The target is a BON domain-containing protein from Pseudomonadota.

Target sequence: MDVTEHVKTALQNNDALKGFDITVVTLKGDVRLMGQLDSQAQIDEAIRIARSSDGAHSIHDELTLKK

Starting nanobody, numbered sequentially along the chain: QVQLVESGGGPVEAGGSLRLSCAASGRTDLIAFMAWFRQAPGKEREFLSVLNPRTGSASIADSVKGRFTMSRDPAKITVYLQMNGLKPEDTAVYYCAALRGGYVYDADDLSDYADWGQGTQVTVSS

The two are predicted to dock like this:
Amino acid sequence: MDVTEHVKTALQNNDALKGFDITVVTLKGDVRLMGQLDSQAQIDEAIRIARSSDGAHSIHDELTLKK
Amino acid sequence: QVQLVESGGGPVEAGGSLRLSCAASGRTDLIAFMAWFRQAPGKEREFLSVLNPRTGSASIADSVKGRFTMSRDPAKITVYLQMNGLKPEDTAVYYCAALRGGYVYDADDLSDYADWGQGTQVTVSS
Repeated sequence: MDVTEHVKTALQNNDALKGFDITVVTLKGDVRLMGQLDSQAQIDEAIRIARSSDGAHSIHDELTLKK
Repeated sequence: QVQLVESGGGPVEAGGSLRLSCAASGRTDLIAFMAWFRQAPGKEREFLSVLNPRTGSASIADSVKGRFTMSRDPAKITVYLQMNGLKPEDTAVYYCAALRGGYVYDADDLSDYADWGQGTQVTVSS
């Protein structure tokens, strides 16, 4: 499964994250995330999803907290 | 809609440098990432770099890493491609493109990009 499809599926199936506009761009194993979330726990979960993808090598989190 | 306009192309001698610009206008609030591509005669369009224009954080293709750098103007939605050590094989039309927010993308998948500029020609003479 490629990294893009894994991240797409995992974000869609995550109840804590699926209500947020998270944008991800992948370049092979390089994964870059951006968006505004409500808590650090949600940011950590988005990063965990990206890092857990088979083939992911670099995670660049540009996620921020609302407010 | 989003409008993208490239500039800064032209002739340059091998070993030389050029800086390309891409200015975004219209619904720039829709833009999540901006990218540079190029297309040499008879070849497919090739991904070069993608950048978050609000943070300046960028990823660059291995084929040009060390020679090309993508950057942005923090005051407006404008991105740049600094090209150093230019070679005749860098001769191409260079395109700016944009990704809209809220999705998961593959950076080098042309079909993922919603918005494209008209391109600017770079010609590297030996």

All structures and binding effects here are predictions from computer-built interfaces, not measurements.

Does the R100F/Y105E variant show enhanced predicted affinity over the starting nanobody? No, it is greatly diminished, and no reliable binding pose emerges. In the starting CDR3, R100 only grazes target T23, whereas Y105 rests on target T23 and V25 and makes backbone hydrogen bonds with V24 and T26. Replacing that ring with a charge is the likelier problem, though the edits come together.

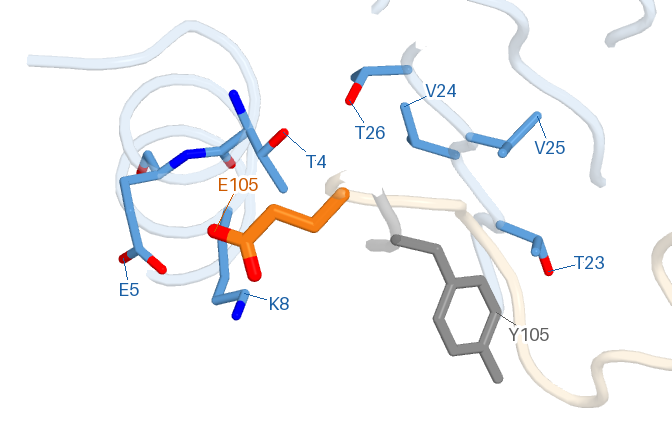
Y105E near target T23 to T26, overlaid on the earlier pose, with the old side chain gray, the new one orange and target residues blue. Throughout, dashed lines are the polar contacts of just the one model drawn; some don't hold up in repeat predictions, and the text doesn't count them.

Might the A58E/L99I/Y103W variant be expected to bind more poorly? Yes, far poorer binding is expected. W103 adds packing on target K8, Q12 and I22, but E58 loses the backbone hydrogen bond to target R32, and I99 leaves the V25 that leucine touched. Binder S59 also releases target D30. These losses seem to outweigh the tryptophan's new contacts.

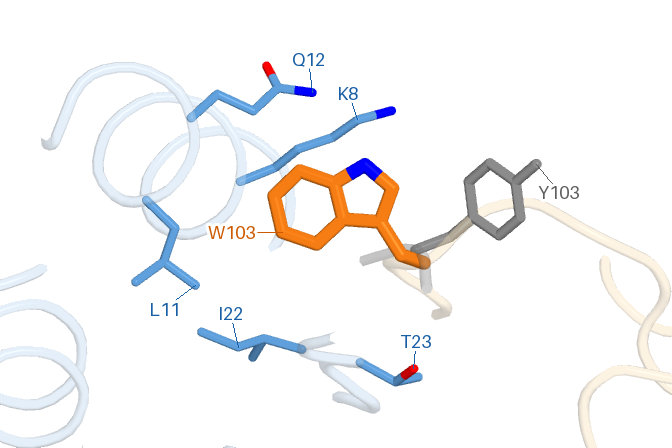
Y103W beside target K8, L11, Q12 and I22.

With G101K/D108Y, does the binder become less sticky toward the target? No, it is predicted to become stickier, and this variant becomes the current lead. K101, like the glycine before it, hardly reaches the target. D108 only brushed target L27, while Y108 lies against L27 and K28. An aromatic ring suits those long side chains and may explain the gain, but neither edit is tried alone.

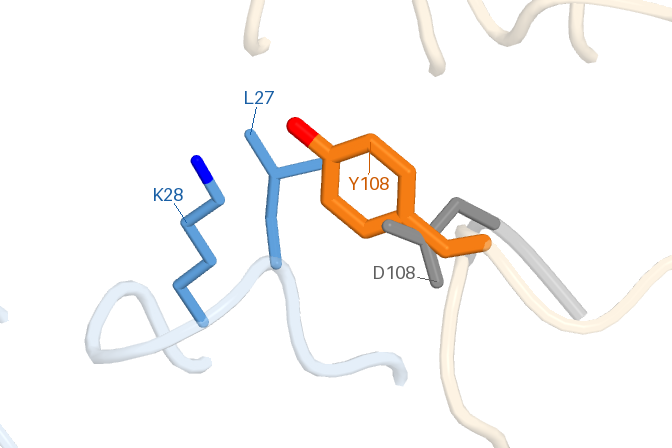
D108Y beside target L27 and K28.

Does binding get worse or better with A32G/S57R/Y103R? Better, the prediction says, so all three edits join the current lead. G32 gives up alanine's contact with target T23, while binder F33 gains target V24 and binder N52 gains M34, perhaps because the loops settle closer. R57 trades serine's hydrogen bonds to target R32 and E62 for packing on E62, whose charge complements its own. R103 keeps the backbone bond to target V24.

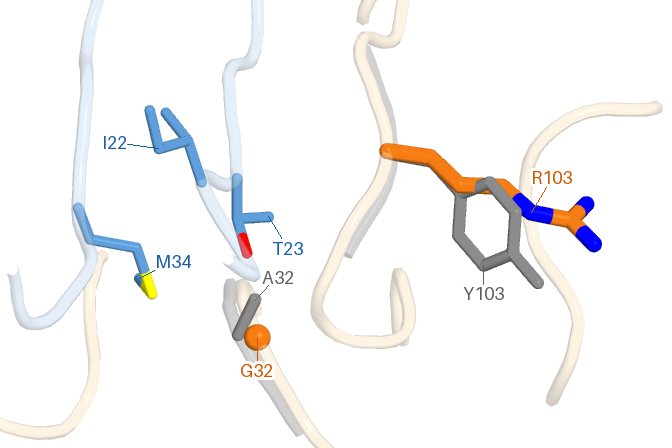
Y103R and A32G near target I22, T23 and M34.

Is predicted affinity enhanced by L99R/Y108W? No, it falls sharply, and the complex has no dependable pose. In the current lead, L99 sits on target V25, a hydrophobic spot that probably takes a charged arginine badly. The larger ring at 108, beside target L27 and K28, could also contribute.

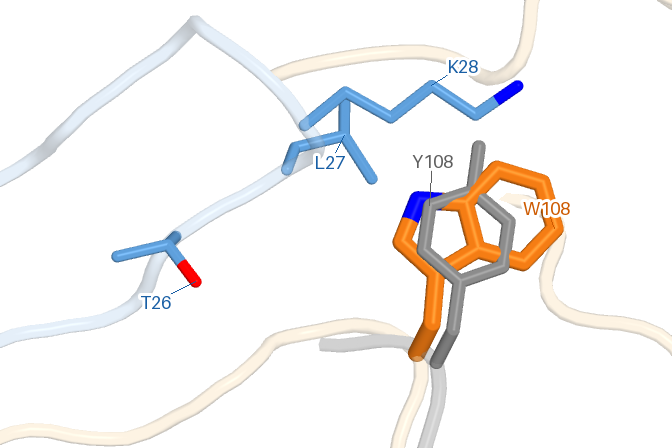
Y108W near target T26, L27 and K28, overlaid on the earlier pose.

Should we expect poorer binding from R57S/R103G/Y108S? No, predicted binding is similar, and the current lead stays. S57 recovers its hydrogen bonds to target R32 and E62, while S108 drops the packing on L27 and K28. G103 still bonds to target V24, since that link needs only the backbone. Either the edits matter little or their effects cancel.

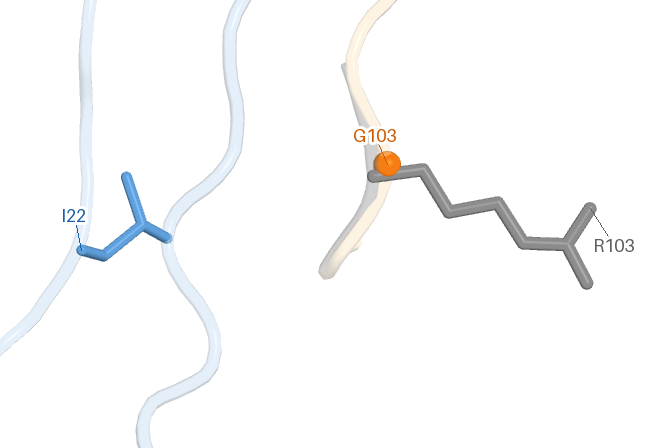
R103G near target I22.

Does R103N/V104I make the binder less sticky? Yes, it is modelled as less sticky. N103 preserves the backbone bond to target V24. At 104, isoleucine keeps target K8 and V24 but exchanges V7 for L11 on the helix. Binder D106 also ends up near target D2, so a shifted fit and repulsion between like charges are both plausible causes.

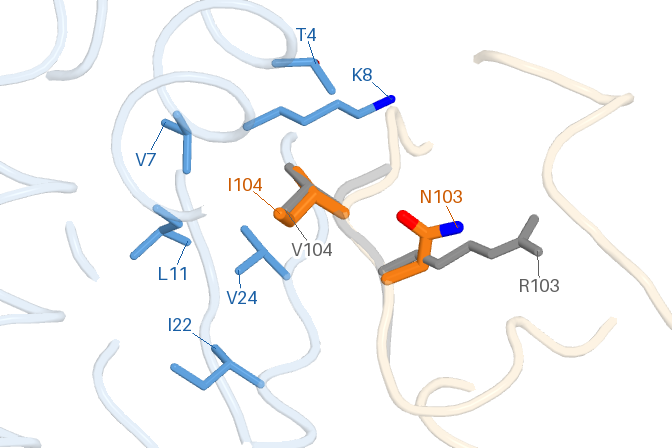
V104I and R103N near target V7, K8, L11, I22 and V24.

Which way does binding move with F33W/A107L? It is predicted to get much worse, with no trustworthy pose. F33, in CDR1, normally covers target T23, V24, V25, R32 and M34, while A107 makes a backbone hydrogen bond with target T26. Both edits add bulk where the chains already meet, so crowding is a reasonable guess.

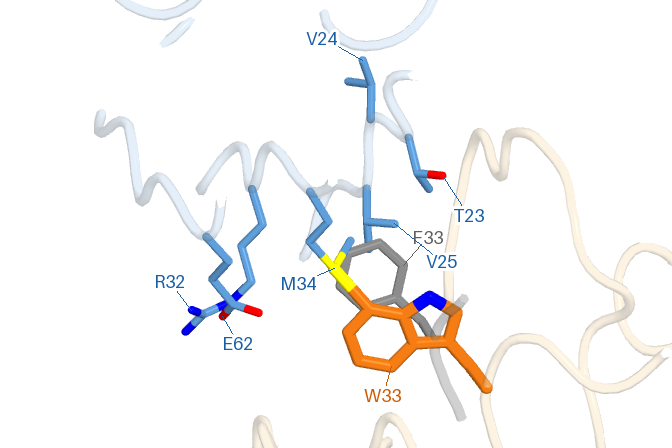
F33W among target T23, V24, V25, R32 and M34.

Does G32A/R57T/A58T improve on the current lead's affinity? No, computed affinity is diminished. T57 hydrogen-bonds to target R32 and E62, T58 retains the backbone bond to R32, and A32 packs on T23 and M34. Yet binder F33 loses target V24, V50 loses V25, and N52 loses M34. This largely reverses the gains seen when glycine and arginine arrived at 32 and 57, suggesting that the neighbours' fit matters more than the added bonds.

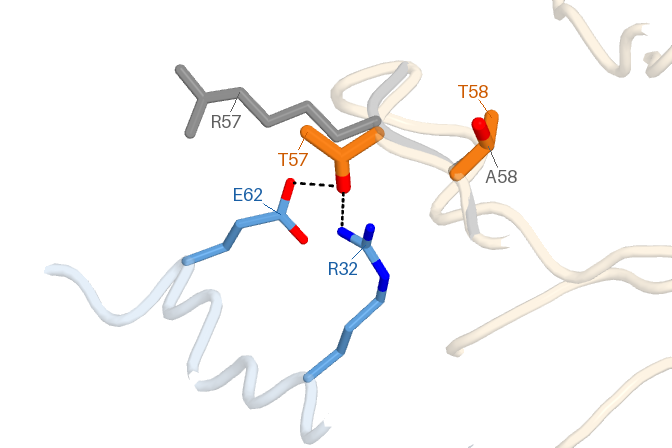
R57T and A58T beside target R32 and E62.

Might R54K/Y105L weaken binding? Yes, far weaker binding is expected, and the model finds no convincing pose. R54 only skims target M34 and E62, and lysine preserves its charge. Suspicion therefore falls on Y105L, which removes the flat ring lying over target T23 and V25.

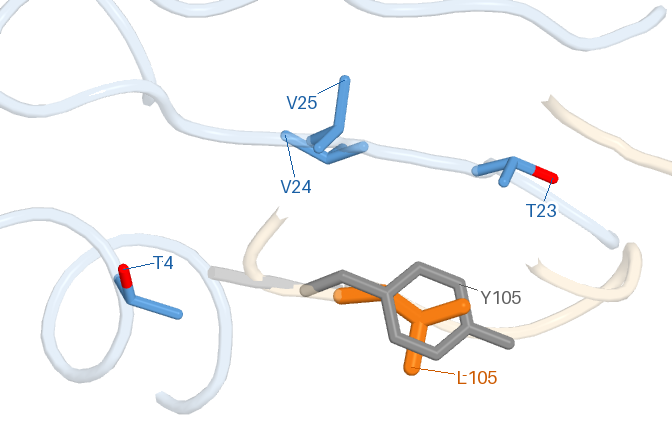
Y105L near target T23, V24 and V25, overlaid on the earlier pose.

Is the binder less sticky with F33L/N52T? Yes, much less sticky in the prediction. T52 keeps asparagine's hydrogen bond to target E62 and its contact with M34, though it no longer packs on E62. L33 reaches only V25 and M34, abandoning T23, V24 and R32, and binder V50 and L99 both lose target V25. Leucine appears too small to fill phenylalanine's place in this hydrophobic cluster.

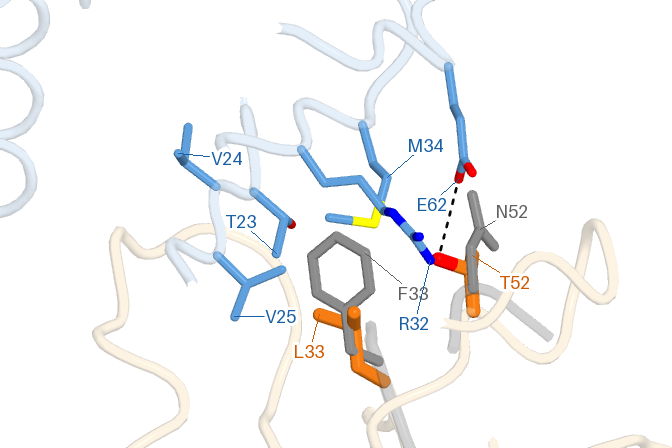
F33L and N52T near target V25, R32, M34 and E62.

Does binding get worse or better with R57S/Y108D? Most likely neither: the prediction is about level, and the current lead is kept. S57 again hydrogen-bonds to target R32 and E62, and D108 gives up K28 and only brushes L27. The tyrosine at 108 looks dispensable, despite its packing.

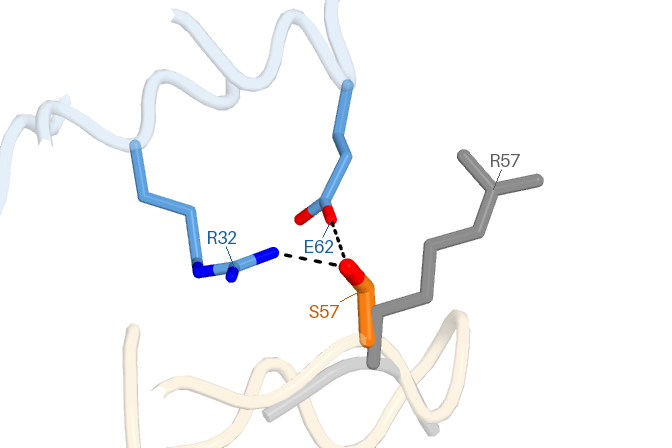
R57S beside target R32 and E62.

Does the G32E/F33P/V50A variant show enhanced affinity? No, predicted affinity drops steeply, and no pose is credible. Proline removes the F33 ring and constrains the backbone, alanine shortens a side chain that touched target V25, and glutamate brings charge near target M34. Any of these could disrupt the cluster.

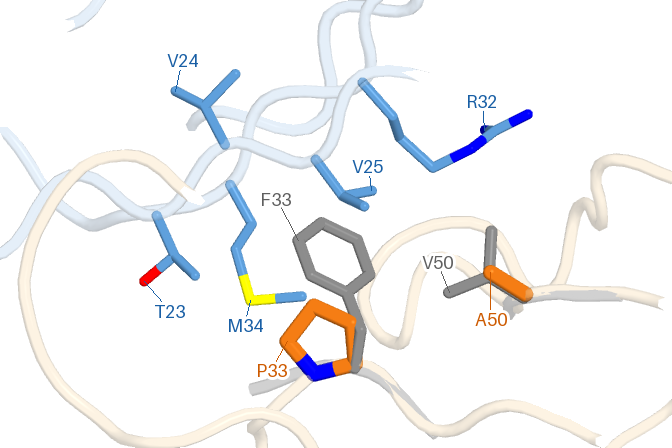
F33P and V50A near target V25, R32 and M34, overlaid on the earlier pose.

Would F33W/R57Y/Y105L be expected to bind more poorly? Yes, far more poorly. W33 holds target V25, R32 and M34 but misses T23 and V24. L105 keeps its backbone pairing with V24 and T26 without tyrosine's packing. Y57 moves from target E62 to R32, and binder A58 loses its bond to R32. Thinner coverage of the strand around T23 and V25 may be the main cost.

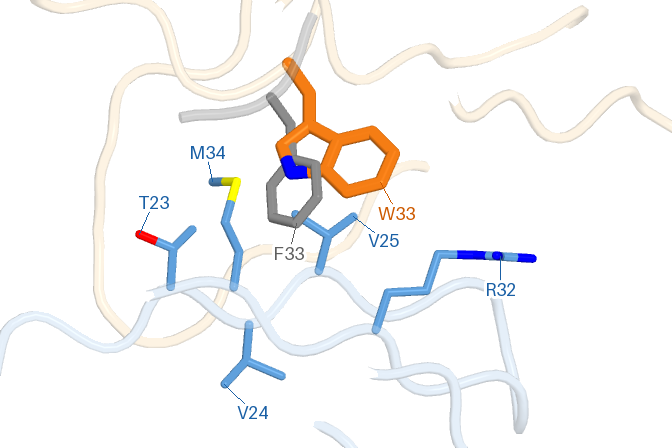
F33W against target T23, V24, V25, R32 and M34.

With G102Y/Y105A, does the binder lose stickiness? Yes, it is computed to be less sticky. Y102 keeps glycine's backbone bond to target T23 and adds packing on D21. A105 retains the backbone bonds to V24 and T26 but leaves T23 and V25, while binder V50 and S59 pick up target L27. Backbone pairing at 105 apparently cannot replace the ring.

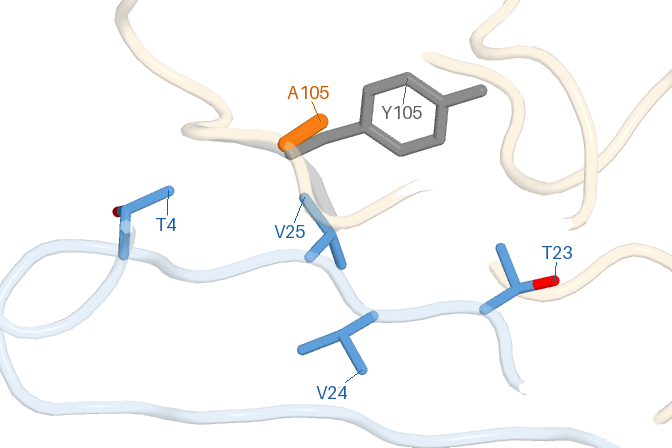
Y105A near target T23, V24 and V25.

Is binding worse or better with R103G/Y108S? Better, according to the model, and this becomes the current lead. G103 keeps the backbone bond to target V24, and S108 has no lasting contact. Binder V104 gains target T4 while Y105 loses V25, so CDR3 may sit a little differently, but the contacts do not clearly explain the gain. The earlier R57S/R103G/Y108S variant differs only at 57 and merely tied the previous lead, which favors arginine there.

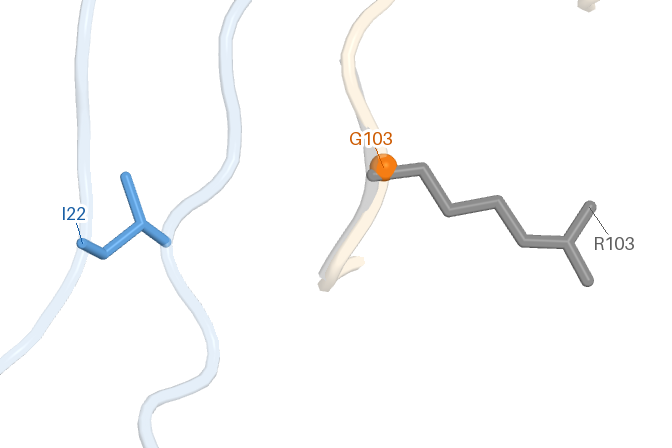
R103G beside target I22.

Is affinity enhanced with G32A/G103R/D106S? No, it is predicted to be greatly diminished, and the nanobody docks differently. The backbone at 103 now pairs with target I22 instead of V24, A32 meets D21, and S106, like the aspartate it replaces, makes only glancing contact. The strand pairing seems to have slipped. Earlier leads carried A32 or R103 in the usual pose, so D106S or the combination may be responsible.

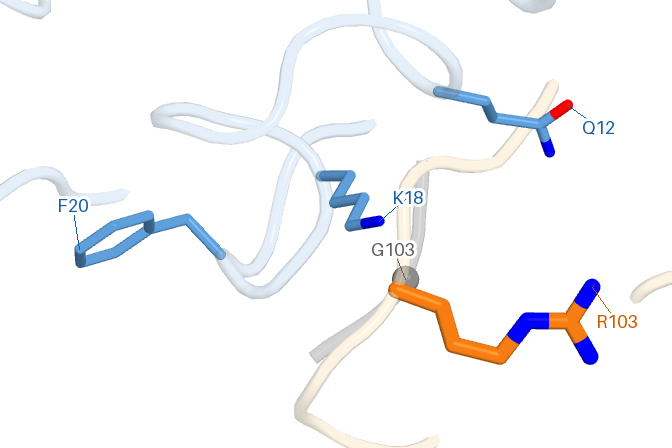
G103R near target Q12, K18 and F20, with the old binder overlaid on the new pose.

Might G32L/F33V bind the target more poorly? Yes, much poorer binding is expected. L32 gains packing on target T23 and M34, but V33 keeps only M34 from phenylalanine's broad footprint. Binder V50 loses target V25, and T55 loses its hydrogen bond to E62. Bulk at 32 does not seem to substitute for the ring at 33.

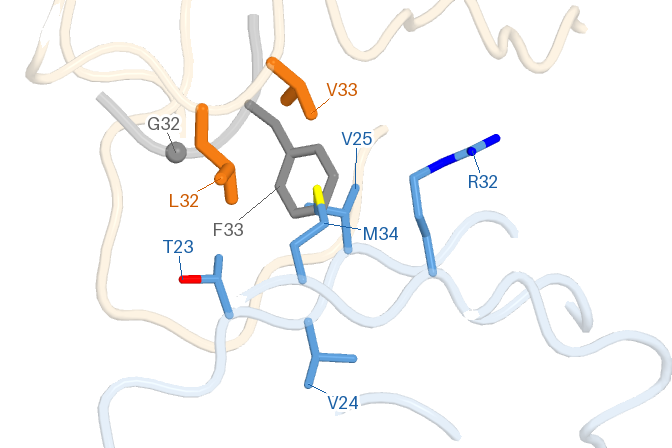
F33V and G32L near target T23, V25, R32 and M34.

Does the binder become less sticky with R57S/A107P? Yes, far less sticky in the model. S57 regains its bonds to target R32 and E62. P107 packs on target V25, T26 and L27, but proline has no amide hydrogen to donate, and alanine's backbone bond to T26 disappears. Binder L99 also loses target V25. R57S alone on this background looked less costly, so the proline probably does much of the damage.

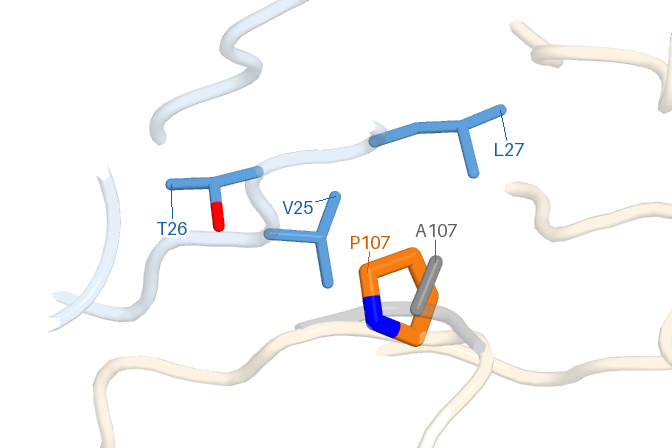
A107P against target V25, T26 and L27.

The best design overall carries A32G/S57R/G101K/Y103G/D108S relative to the start. It has a confidently modelled interface and is predicted to bind far better than the starting nanobody.

Its sequence is: QVQLVESGGGPVEAGGSLRLSCAASGRTDLIGFMAWFRQAPGKEREFLSVLNPRTGRASIADSVKGRFTMSRDPAKITVYLQMNGLKPEDTAVYYCAALRKGGVYDASDLSDYADWGQGTQVTVSS

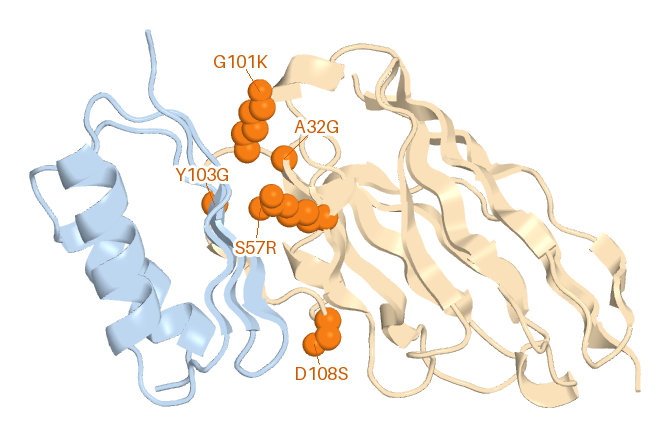
The final complex, with the target pale blue, the binder pale orange and side chains that differ from the start as orange spheres.

For this target, the predictions favor a CDR3 that pairs with the strand from T23 to T26, through backbone hydrogen bonds at binder positions 102, 103, 105 and 107. Position 103 needs no side chain, 104 does well with a compact valine against the target helix, 105 with tyrosine, and 107 with a small residue that can donate a backbone hydrogen bond.

They also favor a snug hydrophobic cluster around target V25 and M34, built from binder F33, V50 and L99, with glycine at 32 and F47 on target L27. Every variant that replaces F33, L99 or Y105 fares worse, although always alongside other edits.

At the polar edge, binder N52 and T55 hydrogen-bond to target E62, with R57 packed beside it. Binder A58 and S59 hold target R32, S59 also bonds to target D30, and binder D62 forms a salt bridge with target K28. Position 108 tolerates quite different residues.

The changes to avoid are resizing the ring at 33, removing the one at 105, putting charge against target V25, and placing proline in the paired strand. Extra contacts at one position seldom appear to pay when they cost the neighbours theirs.